Designing a minibinder against a Clostridium sugar transport protein

A tryptophan in a loop is the most distinctive residue of this site, which also takes in a long helix and a strand with a free edge. The target is the periplasmic component of an ABC-type sugar transport system from Clostridium, and the starting design is a 66-residue minibinder.

Target sequence: MSGQYQAEYIADYFKNKNNIKVVLLKGEKNPAATKGRTKAVKETFKEKGIDADYVFEDNADWSMAKAKEMFNIFLSTGRKFDCVIANNDEMALGVMDSFKENKIDTSLIPIVGIDATSDGCKAIVDGGLQFTVYQSAKDQSKNAVQAAIQLGSNGELSNIENLAQDGKHIWVPFEKVTKDNVKNYIY

Starting binder: MTFEEFLKEFEKQIKKQVPEEKLDILKNIKIIIKDLDNAKGFDGGLILVFRPKDGKEITVEISLSN

Predicted starting complex, target first:
Amino acid sequence: MSGQYQAEYIADYFKNKNNIKVVLLKGEKNPAATKGRTKAVKETFKEKGIDADYVFEDNADWSMAKAKEMFNIFLSTGRKFDCVIANNDEMALGVMDSFKENKIDTSLIPIVGIDATSDGCKAIVDGGLQFTVYQSAKDQSKNAVQAAIQLGSNGELSNIENLAQDGKHIWVPFEKVTKDNVKNYIY
Amino acid sequence: MTFEEFLKEFEKQIKKQVPEEKLDILKNIKIIIKDLDNAKGFDGGLILVFRPKDGKEITVEISLSN
Repeated sequence: MSGQYQAEYIADYFKNKNNIKVVLLKGEKNPAATKGRTKAVKETFKEKGIDADYVFEDNADWSMAKAKEMFNIFLSTGRKFDCVIANNDEMALGVMDSFKENKIDTSLIPIVGIDATSDGCKAIVDGGLQFTVYQSAKDQSKNAVQAAIQLGSNGELSNIENLAQDGKHIWVPFEKVTKDNVKNYIY
Repeated sequence: MTFEEFLKEFEKQIKKQVPEEKLDILKNIKIIIKDLDNAKGFDGGLILVFRPKDGKEITVEISLSN
């Protein structure tokens, strides 16, 4: 779960700190991805016994420009924050642009995204973004086509390497992306 | 990921793994896109439904890990 990995990264970043002030930028309000990613962040902090204070939480609709505008408004309040968690890279990059424009030296304030986009990965190389999550369209598609071939040819799912014990699922793992491995995701 | 990225990769994998003359092996497979309610935020998956002529329906879901 991508939101779980974001919360785990932030929890590890702030070892021994049980209260974390979070700026949370969400996708569009209703989609399953917005709800699932947001729920996973909140449940993971709770399970770890972390008192997450969501000092700002709103929908920036997957938009870099909207996230930047909203974060500029938040900054004008003077409220303190420890980290930024965005439901995708585009919104995380919007916050990064706000830091740059406001000349904020925030080397101790992690910004985390999802998607491992080309621009998101470049931002990790440059130090503006600290973490993202890769969702492998390639591996999902590869496993789907392999399963389709087995079903169409043999009428069964024997020889599927990643078939779960329930015989009903092929799970494709999320991949964590930090500065230590980001070279593997740059094209 | 976006749904467009997923579709582009899916087409690539079909071309890579299934010769054009053998596409018929896929004729009895229905493909359902799970949780396609937003093109920009796609955490969904694929459900393959195989309906053999003389057998039980088989389903499998290809999804991102829990």

Every structure and binding effect here is computed rather than measured. Each candidate is built on and compared with the baseline, the best design so far.

Candidate 1. I29L+S63K is expected to hurt. In a binder loop, I29 touches target A148 and L151, while leucine reaches only A148. Binder L48 also loses both helix residues. On strand 3, lysine keeps the backbone hydrogen bonds of S63 to target I170 and V172 and adds contact with H169. Looser packing on the helix may be the cost, though neither substitution is tested alone.

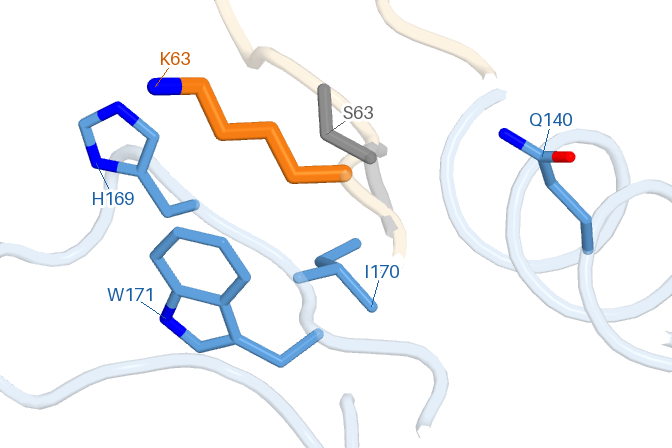
S63K beside target Q140, H169, I170 and W171, with the old side chain in gray, the new one in orange and target residues in blue. Throughout, dashed lines are the polar contacts of just the one model drawn; some don't hold up in repeat predictions, and the text doesn't count them.

Candidate 2. L48E is computed to be unfavorable. L48, on binder strand 2, rests against a nonpolar patch formed by target A147, A148 and L151. Glutamate leaves it to hydrogen-bond with target H169, and the binder shifts. A charged group probably suits this patch poorly, and the new bond does not appear to compensate.

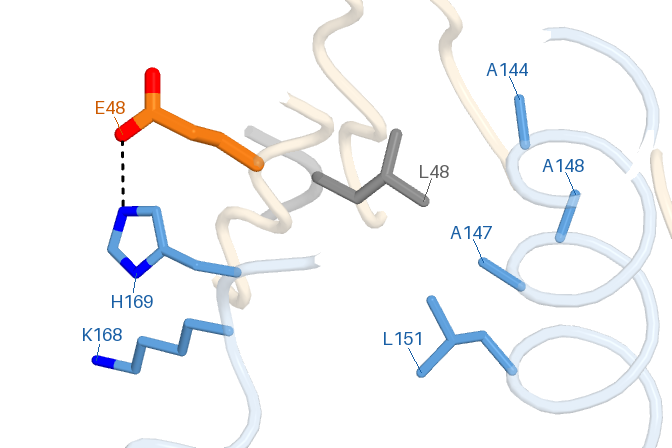
L48E with target A144, A147, A148, L151, K168 and H169.

Candidate 3. D43M+L48Y is expected to hurt badly. Binder loop residue D43 forms a salt bridge with target R37 and a hydrogen bond with Q135, whereas methionine finds no lasting partner. Tyrosine at 48 trades leucine's patch for target A144, and the binder moves. Both the missing charge and the bulky ring could contribute.

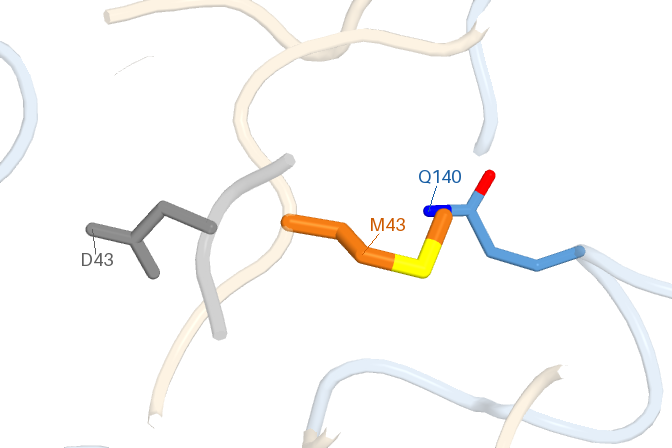
D43M near target Q140, with the old binder laid onto the new pose.

Candidate 4. L48R+F50A is computed to be unfavorable. Like glutamate, arginine abandons the nonpolar patch for target H169 as the binder repositions. Further along strand 2, alanine loses the contacts F50 makes with target L151 and G155. Position 48 seems ill suited to either charge, although the lost ring may share the blame here.

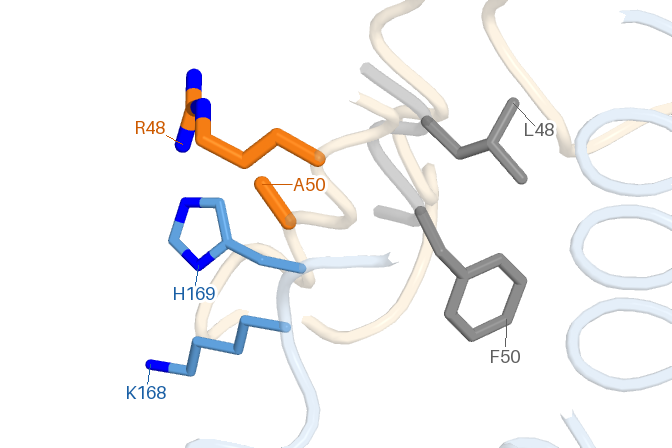
L48R+F50A near target K168 and H169, with the old binder laid onto the new pose.

Candidate 5. F10M is expected to hurt. On binder helix 1, methionine preserves phenylalanine's contacts with target S141 and V145 and even adds A144, so the local contacts do not explain the result. Elsewhere, binder D37 lets go of target P31 and A32, which may matter. The starting design remains the baseline.

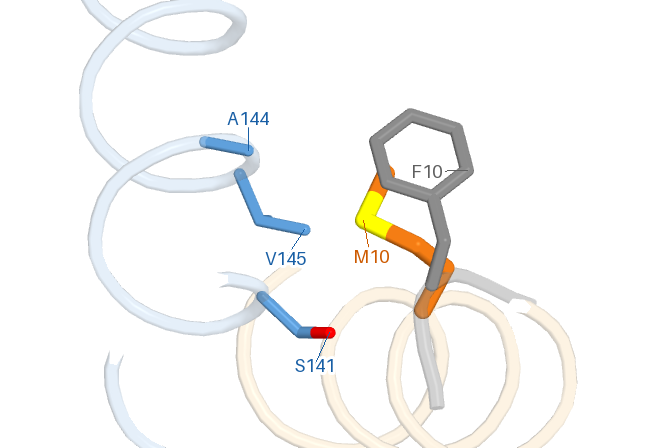
F10M beside target S141, A144 and V145.

Candidate 6. I62V+L64F is expected to help, and both substitutions enter the baseline. On binder strand 3, valine retains contact with target N143, A144 and I170, and now meets Q140 through a backbone hydrogen bond. Phenylalanine keeps leucine's target partners, Q135, Q140, V172 and F174, and also reaches S136. Binder F6 gains a backbone hydrogen bond to target S141. The ring plausibly fills its space better while the smaller valine makes room, but the credit belongs to the pair.

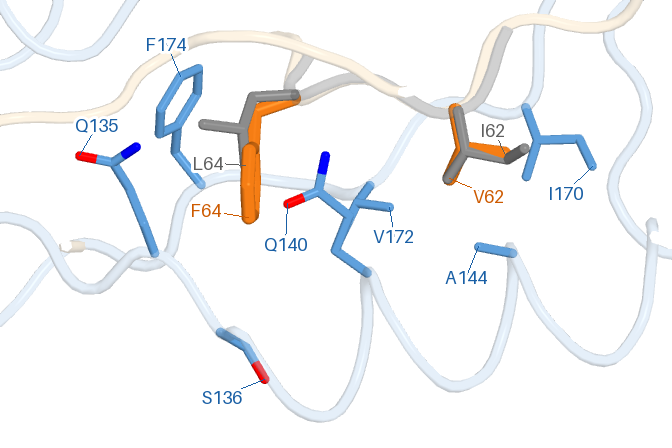
I62V+L64F among target Q135, S136, Q140, A144, I170, V172 and F174.

Candidate 7. D35N+F64I is computed to be strongly unfavorable. Asparagine gives up the contact between binder loop residue D35 and target A32. Isoleucine at 64 no longer reaches target S136, and the bond from binder F6 to target S141 disappears. This fits a preference for a ring at 64, though D35N could account for much of the loss.

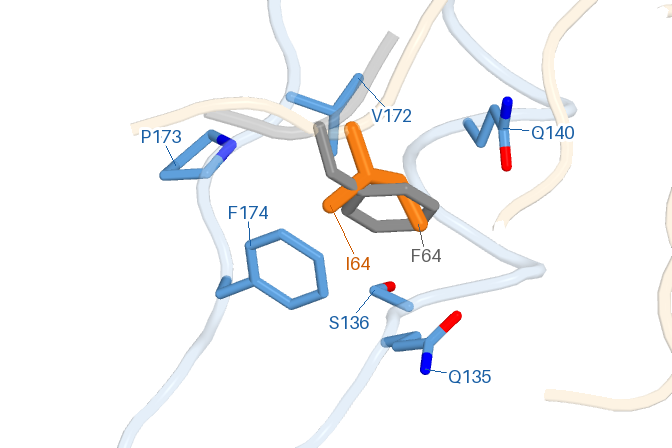
F64I among target Q135, S136, Q140, V172, P173 and F174.

Candidate 8. I25N+T59V is expected to make little difference, so the baseline stays. On binder helix 2, asparagine exchanges isoleucine's contact with target I149 for G152 and S153. On strand 3, position 59 only grazes the target around K168, whether threonine or valine. Both positions appear to tolerate these changes.

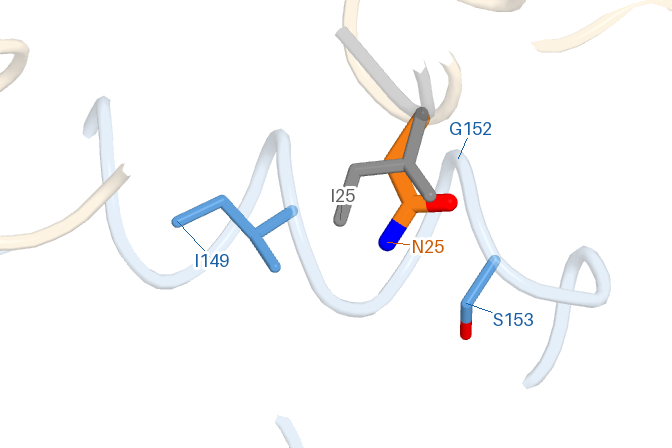
I25N beside target I149, G152 and S153.

Candidate 9. F42V+L48G is expected to hurt considerably. Binder loop position 42 has only glancing contacts before and after. Glycine at 48 has no side chain to cover target A147, A148 and L151, and the binder slides into a different position. Given candidate 2, losing leucine is the likelier cause, although F42 might also support the binder's own fold.

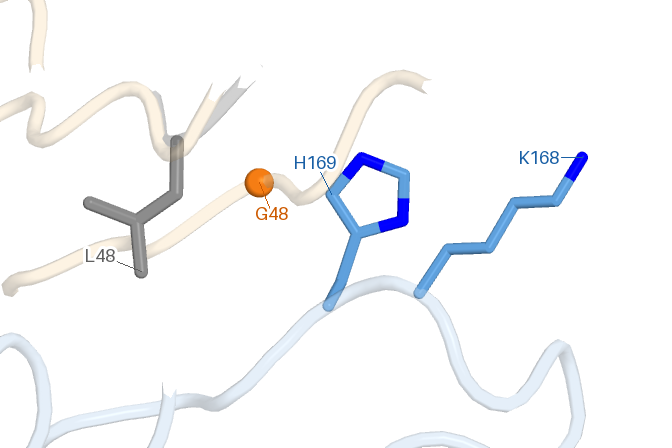
L48G near target K168 and H169, with the old binder laid onto the new pose.

Candidate 10. G41Q is computed to be favorable and joins the baseline. The glycine, in a binder loop, merely brushes target A33, R37 and the tryptophan W62. Glutamine hydrogen-bonds to R37 and lies against W62, apparently having both the length to span the gap and an amide suited to arginine. The gain comes despite losses elsewhere, including binder K40's contact with that tryptophan.

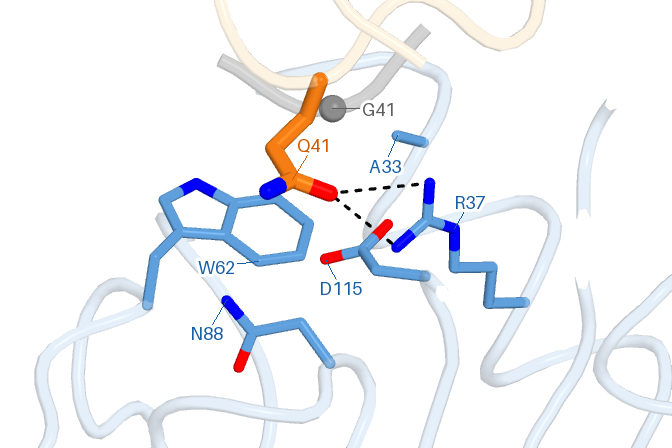
G41Q with target A33, R37, W62, N88 and D115.

Candidate 11. I29V+F50Y is computed to be roughly neutral and is not kept. Both binder positions lose target G152, but valine still touches A148 and L151, and tyrosine still covers L151 and G155. Keeping a branched side chain and an aromatic ring seems to preserve the packing that matters.

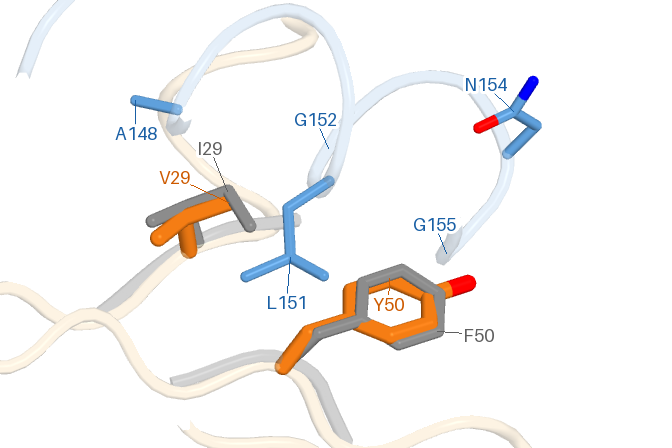
I29V+F50Y beside target A148, L151, G152, N154 and G155.

Candidate 12. D43N+F50E is expected to hurt severely. Asparagine has aspartate's shape without its charge, and in the shifted complex it leaves target R37 and Q135 for the target's M1, Y5 and F174. Glutamate at 50 makes no stable contact where phenylalanine covered target L151, G152 and G155. A salt bridge and a nonpolar contact go together, so their costs cannot be separated.

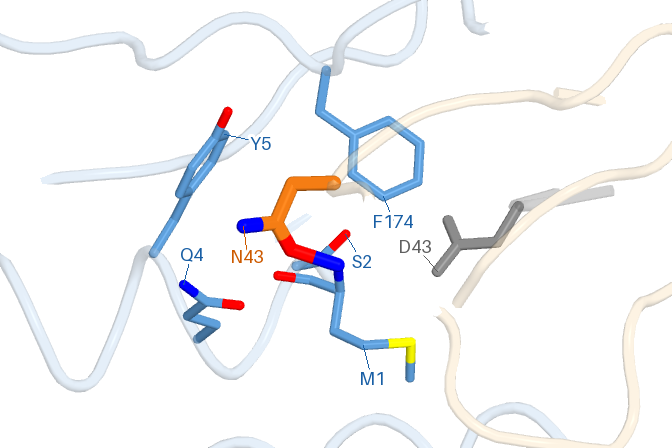
D43N near target M1, S2, Q4, Y5 and F174, with the old binder laid onto the new pose.

Candidate 13. M1H+I29H is computed to be highly unfavorable. At the binder's N-terminus, histidine keeps methionine's contacts with target Q135 and A137 and adds a hydrogen bond to Q140. Histidine at 29 loses target A148 and L151, retaining only G152. A polar ring by that nonpolar surface is the more obvious suspect, but M1H may contribute.

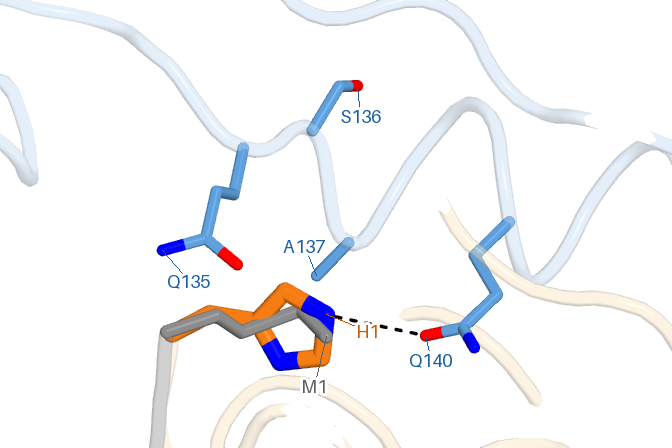
M1H beside target Q135, S136, A137 and Q140.

Candidate 14. E9W+L26M is expected to hurt a great deal. On binder helix 1, E9 lies against target A137 and K138, where its charge may complement the lysine. Tryptophan instead contacts target S141 and V145, and binder F6 loses its contact with Q140 and its bond to S141. On helix 2, methionine keeps leucine's contact with target A148 and adds G152. The large indole may be unsettling helix 1, though it is not tested alone.

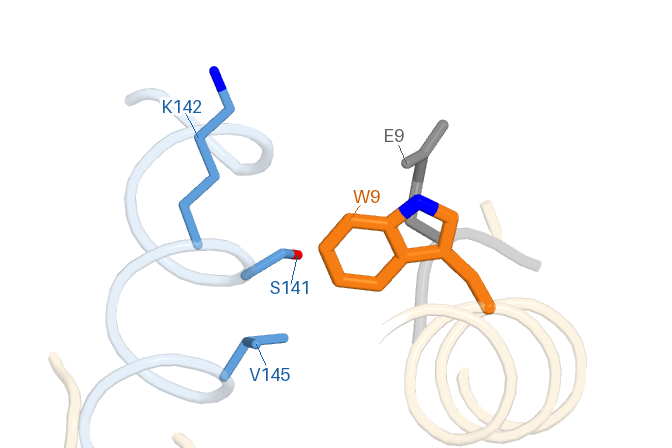
E9W near target S141, K142 and V145, with the old binder laid onto the new pose.

Candidate 15. Q41N+I58L is expected to change little, and the baseline stands. The shorter asparagine still touches target W62 but loses the hydrogen bond to R37. On binder strand 3, leucine keeps target L151 and L157 while swapping G155 for E156. Contact with the tryptophan may therefore matter more than the bond, unless I58L offsets a loss.

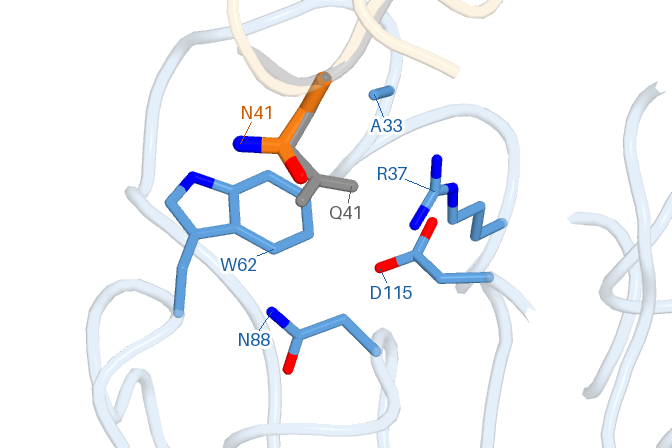
Q41N with target A33, R37, W62, N88 and D115.

The best design overall is candidate 10, which carries G41Q+I62V+L64F and is computed to be far more favorable than the start, with a confidently predicted interface.

Final binder: MTFEEFLKEFEKQIKKQVPEEKLDILKNIKIIIKDLDNAKQFDGGLILVFRPKDGKEITVEVSFSN

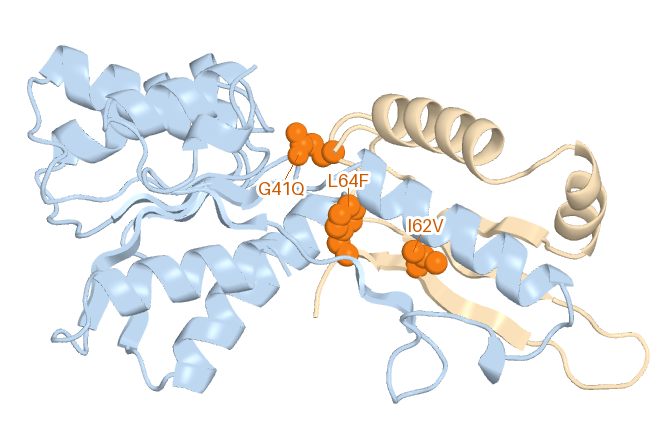
The final complex, with the target in pale blue, the binder in pale orange and the side chains of G41Q+I62V+L64F as orange spheres.

For this target, the predictions favor a binder that covers the long helix around A148 and L151 with hydrophobic side chains: leucine at 48, a branched isoleucine or valine at 29, and an aromatic ring at 50. Binder helix 1 covers the earlier turns, where phenylalanine is preferred to methionine at 10. Binder residues 61, 63 and 65 pair with the target strand through their backbones, and between them the favored combination is valine at 62 with phenylalanine at 64.

Around target R37 and W62, the predictions favor polar partners: an amide side chain at binder position 41 that reaches the tryptophan, and aspartate at 43 for the salt bridge. The clearest thing to avoid is a charge at 48. Paired substitutions also argue, less directly, against glycine or tyrosine there, removing the ring at 50 or 64, neutralizing D43, and placing histidine at 29 or tryptophan at 9.